# Fitting a nanobody to a surface of acids and hydrocarbons

A site that mixes acidic and greasy side chains asks two things of a binder. It must cover the hydrocarbon closely, and it must offer polar partners to any carboxylates it shields from water. That is the problem posed here by a putative DNA-binding transcriptional regulator from Zophobihabitans entericus. All structures and binding outcomes below are computer predictions, not measurements.

Target: MKKEWFTSKELIAVDGLPSTTQGINKRARAENWKRRKRTGVQGRGVEYHMSSFPEFIQNSLRLKEDPAIYSPHVKPLDVWVSVYQELTEAEQDLIFKWVLRYGIRELINLITHFDDKNKS

Starting nanobody: DVQLVESGGGSVQAGGSLRLSCAASGKPLFSGRVGWFRQAPGKEREGVAAGYPLLGIIYYADSVKGRFTVSLDNAENTVYLQMNSLKPEDTALYYCAARSLLEGYTSGGTGFAYWGQGTQVTVSS

This is the structural model for those sequences.
């Protein structure tokens, strides 16, 4: 299961919730949000459990964390085309020339090694 | 240089329908997360609908579920909010917002990167 506990600072970035940590903490007290003390850091304060939030906010947080888990059966090529079209012409050209020079296999190798290094 | 522009707001009687449009100028912008929000006078801004229209994933606030529908015309770089069975409590300034997939979801960015100026919807009883 992915992240379920959020600090006030993380929650002020969520549109539809109060925009200050004071506002978050006030709402949490008024609505008796499930809370715990933050662990593993010298940081102070509390975390709130997502089950205390409106369903709209819970869904937003789950999709923000990892939208790939919730994806329906969509054609990945259509997503790639859309993302490619958002790139600048210079960025498109850079990617094209890189692949011509080093091959698509090398890009796959880079992605694999990046994921392995960042899992720790 | 990129802007979101909402249109389609106006006045309508309860039970009526409106379709809001959100057009992205400058470049395609709707590959990623898109949201519709509203703010009534004296109230906090609330989420109406959000998700990934290109992926077919949209979730709605309970207050509008079954009455509002988000759709995407990617070729026209426009997102729509179809609002049916409108109620006086739907009266608000409606905003669209977006965050493209060009910026990775886990890279620390939060919320939406682009916001429109809003379009007014007024529902009279």
């Amino acid at each position: 299961m992915k992240k379920e506990w959020f600090t006030s600072k993380e929650l002020i970035a969520v549109d539809g919730l109060p925009s200050t940590t004071q506002g978050i903490n006030k709402r949490a007290r008024a609505e008796n949000w499930k809370r715990r003390k933050r662990t593993g850091v010298q940081g102070r304060g509390v975390e709130y459990h997502m089950s205390s939030f409106p369903e709209f906010i819970q869904n937003s947080l789950r999709l923000k964390e990892d939208p790939a888990i919730y994806s329906p059966h969509v054609k990945p090529l259509d997503v790639w085309v859309s993302v490619y079209q958002e790139l600048t012409e210079a960025e498109q050209d850079l990617i094209f020339k890189w692949v011509l020079r080093y091959g698509i296999r090398e890009l796959i190798n880079l992605i694999t090694h990046f994921d392995d290094k960042n899992k720790s | 240089d990129v802007q979101l522009v909402e249109s389609g707001g106006g006045s309508v009687q309860a039970g009526g329908s409106l379709r809001l449009s959100c057009a992205a100028s400058g470049k395609p912008l709707f590959s990623g997360r898109v949201g519709w929000f509203r703010q009534a006078p004296g109230k906090e801004r609330e989420g109406v609908a959000a998700g990934y229209p290109l992926l077919g994933i949209i979730y709605y606030a309970d207050s509008v579920k079954g009455r509002f529908t988000v759709s995407l015309d990617n070729a026209e770089n426009t997102v729509y909010l179809q609002m049916n069975s409108l109620k006086p409590e739907d009266t608000a300034l409606y905003y669209c917002a977006a965050r493209s997939l060009l910026e990775g979801y886990t890279s620390g960015g939060t919320g939406f990167a682009y916001w429109g100026q809003g379009t007014q919807v007024t529902v009279s009883s």

Residues are numbered sequentially along each chain, without an antibody scheme. Initially, the nanobody's CDR1 and CDR3 loops hydrogen-bond to target Glu86 through Ser31 and Ser100. CDR2 covers target Phe56 and Leu63, while framework residues Phe37 and Trp115 rest against target Asp15. Each design is made from, and compared with, the best design so far.

## Leu55→Phe and Tyr105→Arg

This pair comes out behind in the prediction. Beforehand, Leu55 touches target Val74, and Tyr105 lies against target Lys64 and Pro67, hydrogen-bonding to the lysine's backbone. The variant has no reliable docked structure, so disruption of those contacts is only a possible cause.

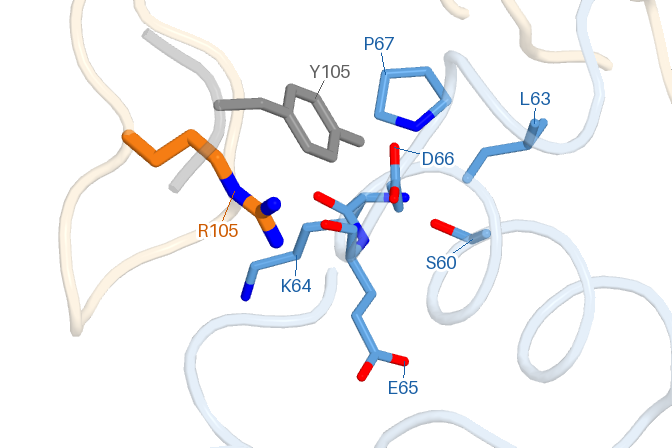
Tyr105→Arg overlaid on the earlier pose near target Lys64 and Pro67, with the old side chain gray, the new one orange and the target blue. These views use one predicted model apiece and draw its polar contacts as dashes; the text goes by what most predictions agree on, which may be fewer bonds.

## Leu55→Gly and Gly111→Lys

These mutations are predicted to improve binding, and both carry forward. Gly111 only grazes target Ala13 and Asp15, whereas lysine packs against the first and forms a salt bridge with the second. That charge pairing plausibly outweighs the fading contact between position 55 and target Val74, though neither mutation is tested alone.

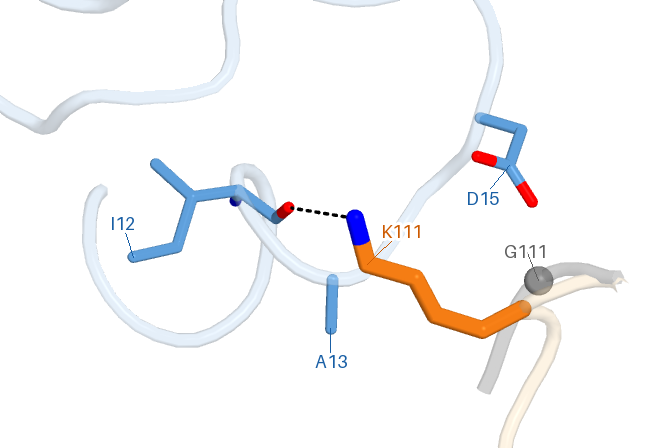
Gly111→Lys beside target Ala13 and Asp15.

## Tyr52→Leu, Leu54→Lys and Leu102→Val

The prediction hardly moves, and the trio is set aside. Position 52 trades target Tyr70 for Leu63, and Lys54 gains a hydrogen bond to target Ser82. The shorter Val102 still meets target Glu86 but loses Leu87, so gains and losses may cancel.

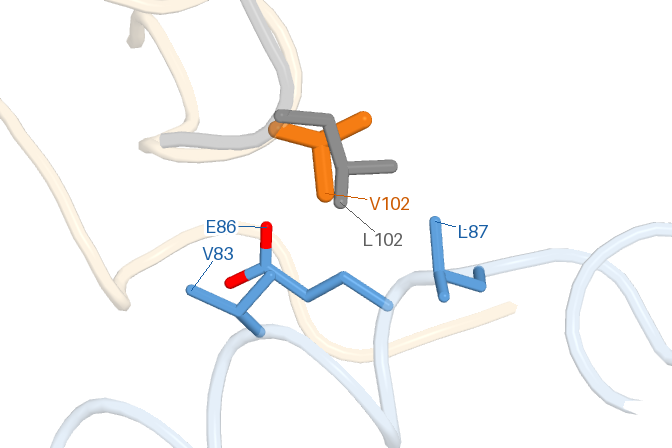
Leu102→Val with target Val83, Glu86 and Leu87.

## Leu29→Arg, Tyr105→Gly and Phe112→Tyr

Together, these are expected to hurt. Arg29 settles against target Gln85 and Glu86, binder Lys27 gains contacts nearby, and Tyr112 retains phenylalanine's hold on target Asp15. Gly105 gives up the tyrosine's packing against target Tyr70. With so much gained or preserved, the contacts do not clearly explain the setback.

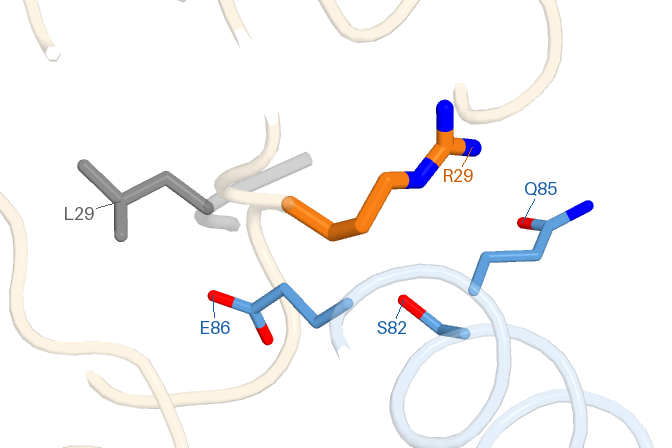
Leu29→Arg near target Gln85 and Glu86.

## Ser100→Tyr, Leu102→Ile and Lys111→Val

This design falls far behind in the prediction. No dependable pose emerges, but valine cannot maintain Lys111's salt bridge to target Asp15. A bulky tyrosine may also fit poorly where Ser100 hydrogen-bonds to target Glu86, a residue that Leu102 touches too.

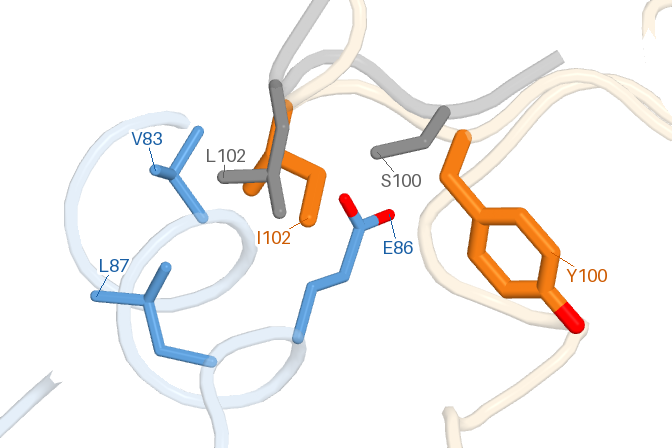
Leu102→Ile and Ser100→Tyr with target Val83, Glu86 and Leu87.

## Tyr52→Leu and Pro53→Ala

Predicted binding is essentially unchanged, and neither mutation is kept. Leucine takes over the tyrosine's contact with target Tyr70, position 53 stays off the interface, and binder Lys27 picks up target Glu86. In this setting, an aliphatic side chain seems an adequate substitute for the ring.

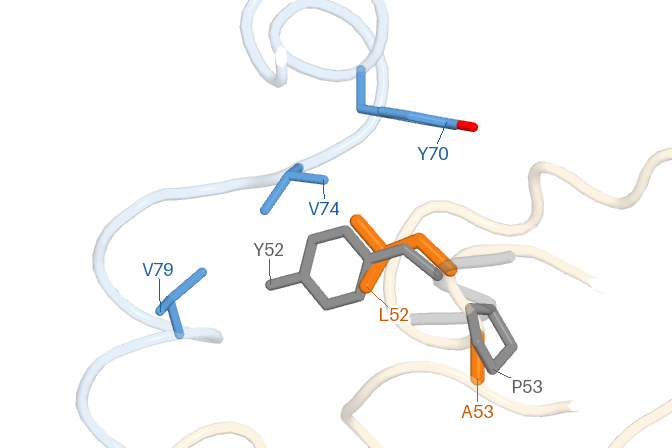
Tyr52→Leu and Pro53→Ala near target Tyr70, Val74 and Val79.

## Leu54→Gly and Leu102→Glu

The pair is predicted to impair binding severely. Leu54 only brushes the target, but Leu102 sits against target Glu86 and Leu87. Glutamate there would put one negative charge beside another. Repulsion is a reasonable guess, although the variant cannot be placed with confidence and glycine could also loosen CDR2.

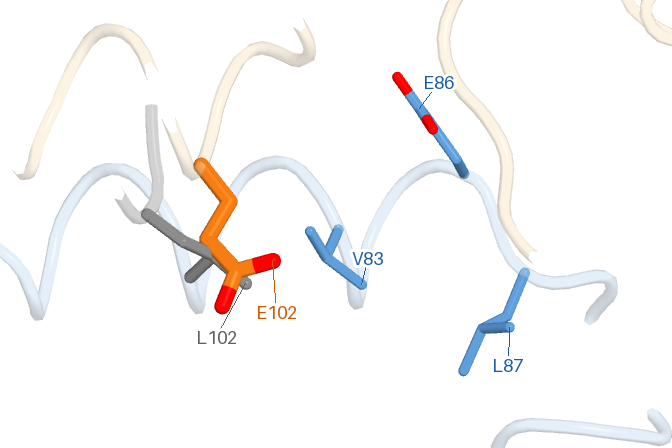
Leu102→Glu beside target Val83, Glu86 and Leu87.

## Arg33→Ala, Ser100→Lys and Lys111→Leu

In the prediction, this combination comes out behind. Leu111 meets target Leu63 instead of bridging to Asp15, and Lys100 touches target Glu86 without serine's hydrogen bond. Ala33 makes no lasting contact, while binder Tyr59 loses target Phe56 and Ser60. New backbone hydrogen bonds from CDR3 to target Glu86 apparently fail to compensate.

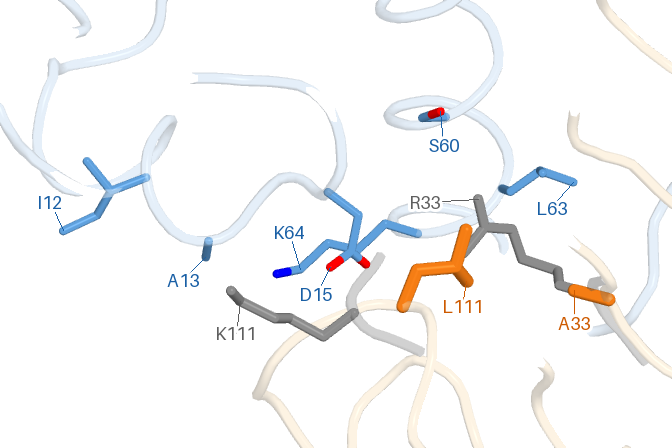
Lys111→Leu and Arg33→Ala with target Asp15, Ser60 and Leu63.

## Lys27→Asn, Tyr59→Trp and Leu101→Lys

The result is a predicted tie, so the best design so far stands. Trp59 preserves tyrosine's contacts and extends to target Leu63, while Asn27 hydrogen-bonds to the backbone of target Glu86. Lys101 leaves target Val83 for Ser82 and Glu86. The extra hydrogen bonds may merely offset lost hydrophobic packing and the cost of shedding water.

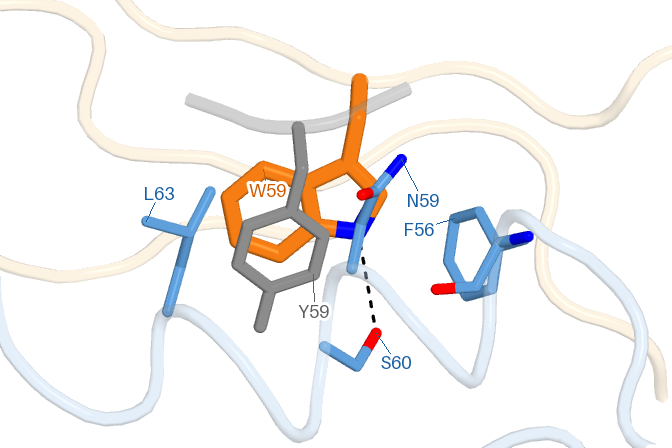
Tyr59→Trp among target Phe56, Asn59, Ser60 and Leu63.

## Leu102→Val, Tyr105→Gly and Thr106→Phe

This set is expected to help and becomes the best design so far. Phe106 reaches target Leu63, where threonine had no stable partner, and Val102 adds target Val83 to its neighbors. Gly105 lets go of target Tyr70. Binder Arg33 gains a hydrogen bond to the backbone of target Ser60 as binder Tyr59 loses its own to that residue.

An aromatic ring on a greasy leucine is an attractive explanation, particularly since the other two mutations appeared earlier in designs that did not advance. Still, its contribution is not isolated.

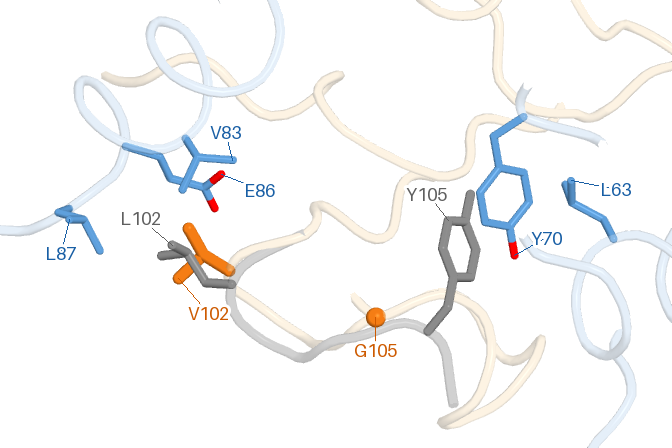
Leu102→Val and Tyr105→Gly with target Leu63, Tyr70, Val83 and Glu86.

## Gly51→Ser and Phe112→Asn

A large drop in predicted binding follows. Phe112 had packed against target Asp15 and hydrogen-bonded to it through the binder's backbone, while Gly51 skimmed target Leu63. Losing the ring might unsettle CDR3, or serine might crowd CDR2, but there is no trustworthy pose to decide between them.

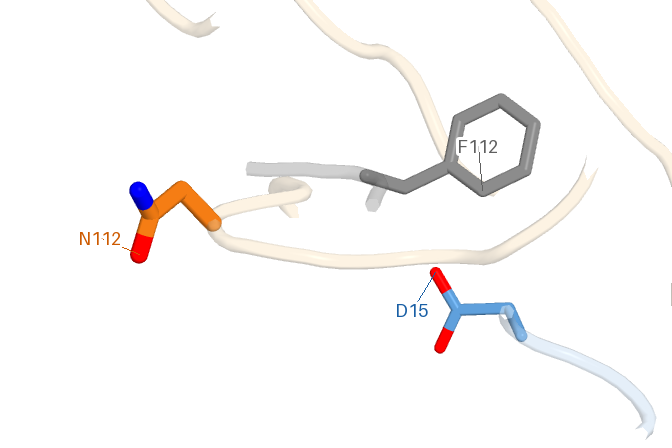
Phe112→Asn overlaid on the earlier pose beside target Asp15.

## Tyr52→Leu and Pro53→Ala, revisited

On the updated sequence, this pair comes out behind in the prediction. Tyr52 now rests on target Val74, which leucine scarcely reaches, and binder Arg33 loses its bond to target Ser60. Position 53 again has no steady partner. Mutations that are neutral in one background can evidently be costly in another.

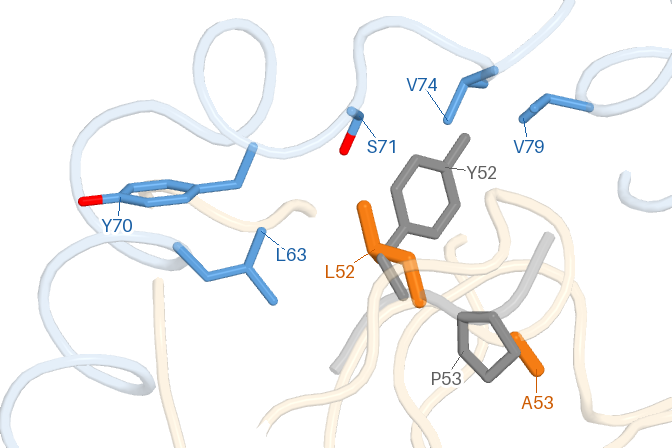
Tyr52→Leu and Pro53→Ala near target Leu63, Tyr70 and Val74.

## Tyr52→Leu and Glu103→Tyr

These two are predicted to impair binding. Tyr103 removes a negative charge near target Glu86, which ought to be favorable. However, Leu52 shifts from target Val74 to Leu63, and binder Phe106 loses its contact with that same leucine. The two binder side chains may be competing for one patch.

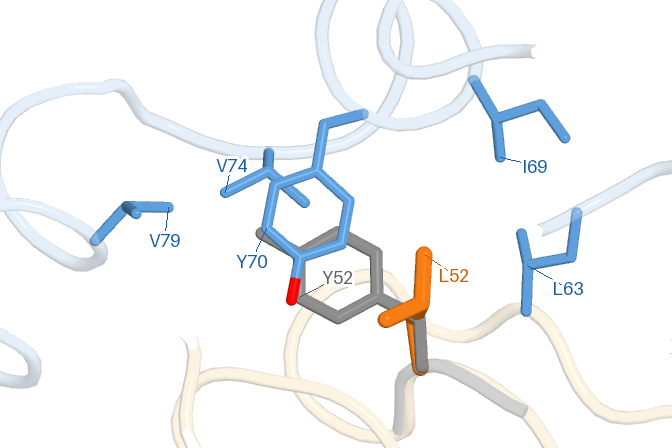
Tyr52→Leu with target Leu63, Ile69 and Val74.

## Tyr52→Asn and Phe112→Tyr

This combination is expected to hurt badly. Tyr112 maintains the contacts with target Asp15, but Asn52 drops out of the interface. Binder Pro28, Arg33 and Leu54 also lose contacts with target Gln85, Ser60 and Val79, respectively. The pattern suggests that a small polar residue cannot replace Tyr52, though the added hydroxyl at 112 may share the blame.

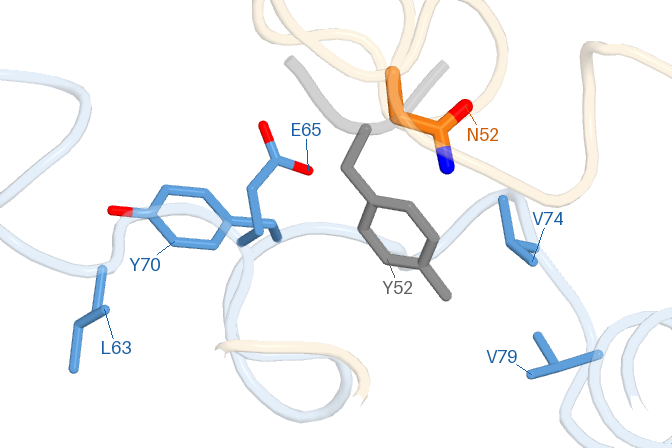
Tyr52→Asn near target Leu63, Val74 and Val79.

## Leu54→Lys and Glu103→Tyr

The pair comes out ahead in the prediction and is kept. Lys54 exchanges leucine's packing against target Val79 for packing and a hydrogen bond with target Ser82. Tyr103 has no persistent partner, yet it removes the like charge beside target Glu86, which gains a backbone hydrogen bond with binder Phe30. Binder Asp62 also no longer sits close to target Glu55.

Both mutations appeared earlier alongside Tyr52→Leu, which may have masked a benefit. Either could be responsible here.

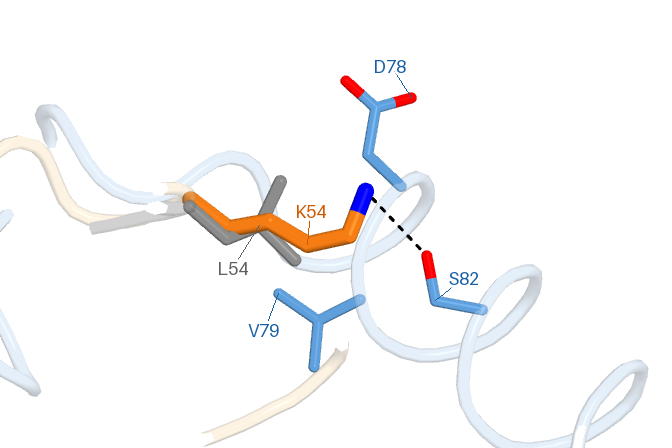
Leu54→Lys beside target Asp78, Val79 and Ser82.

## The resulting nanobody

The best design overall carries Leu54→Lys, Leu55→Gly, Leu102→Val, Glu103→Tyr, Tyr105→Gly, Thr106→Phe and Gly111→Lys. It comes out far ahead of the start in the prediction, with moderate confidence in the modelled interface.

Final sequence: DVQLVESGGGSVQAGGSLRLSCAASGKPLFSGRVGWFRQAPGKEREGVAAGYPKGGIIYYADSVKGRFTVSLDNAENTVYLQMNSLKPEDTALYYCAARSLVYGGFSGGTKFAYWGQGTQVTVSS

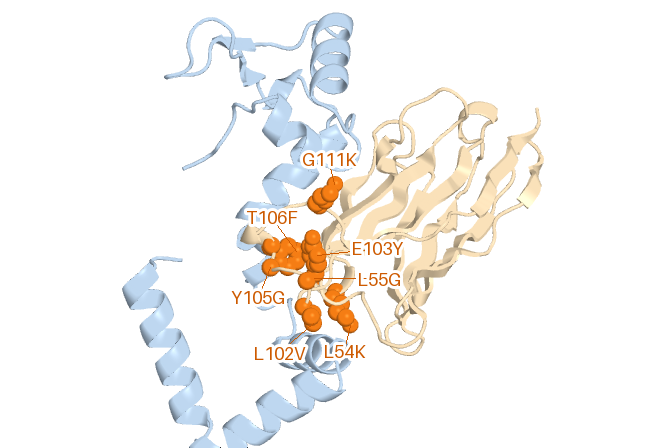
The whole final complex, with the target pale blue, the binder pale orange and side chains that differ from the start as orange spheres.

## What this target wants

Around target Glu86, the predictions favor small hydrogen-bonding side chains at binder positions 31 and 100. Next to them, aliphatic Leu101 and Val102 cover target Val83 and Leu87, while Lys54 offers a polar partner to target Ser82.

Across target Phe56, Leu63 and Ile69, they favor hydrophobic and aromatic cover from binder Tyr52, Ile57, Tyr59 and Phe106, with Arg33 bonding to the backbone of target Ser60. Target Asp15 is held by binder Phe37, Phe112 and Trp115. Lysine also looks preferable at 111, although its salt bridge is not among the final model's contacts.

The predictions argue against acidic residues at binder positions 102 and 103, bulky replacements for Ser100, aliphatic replacements for Lys111, and small polar residues at 52 or 112. Because every design combines mutations, each of these preferences remains an inference.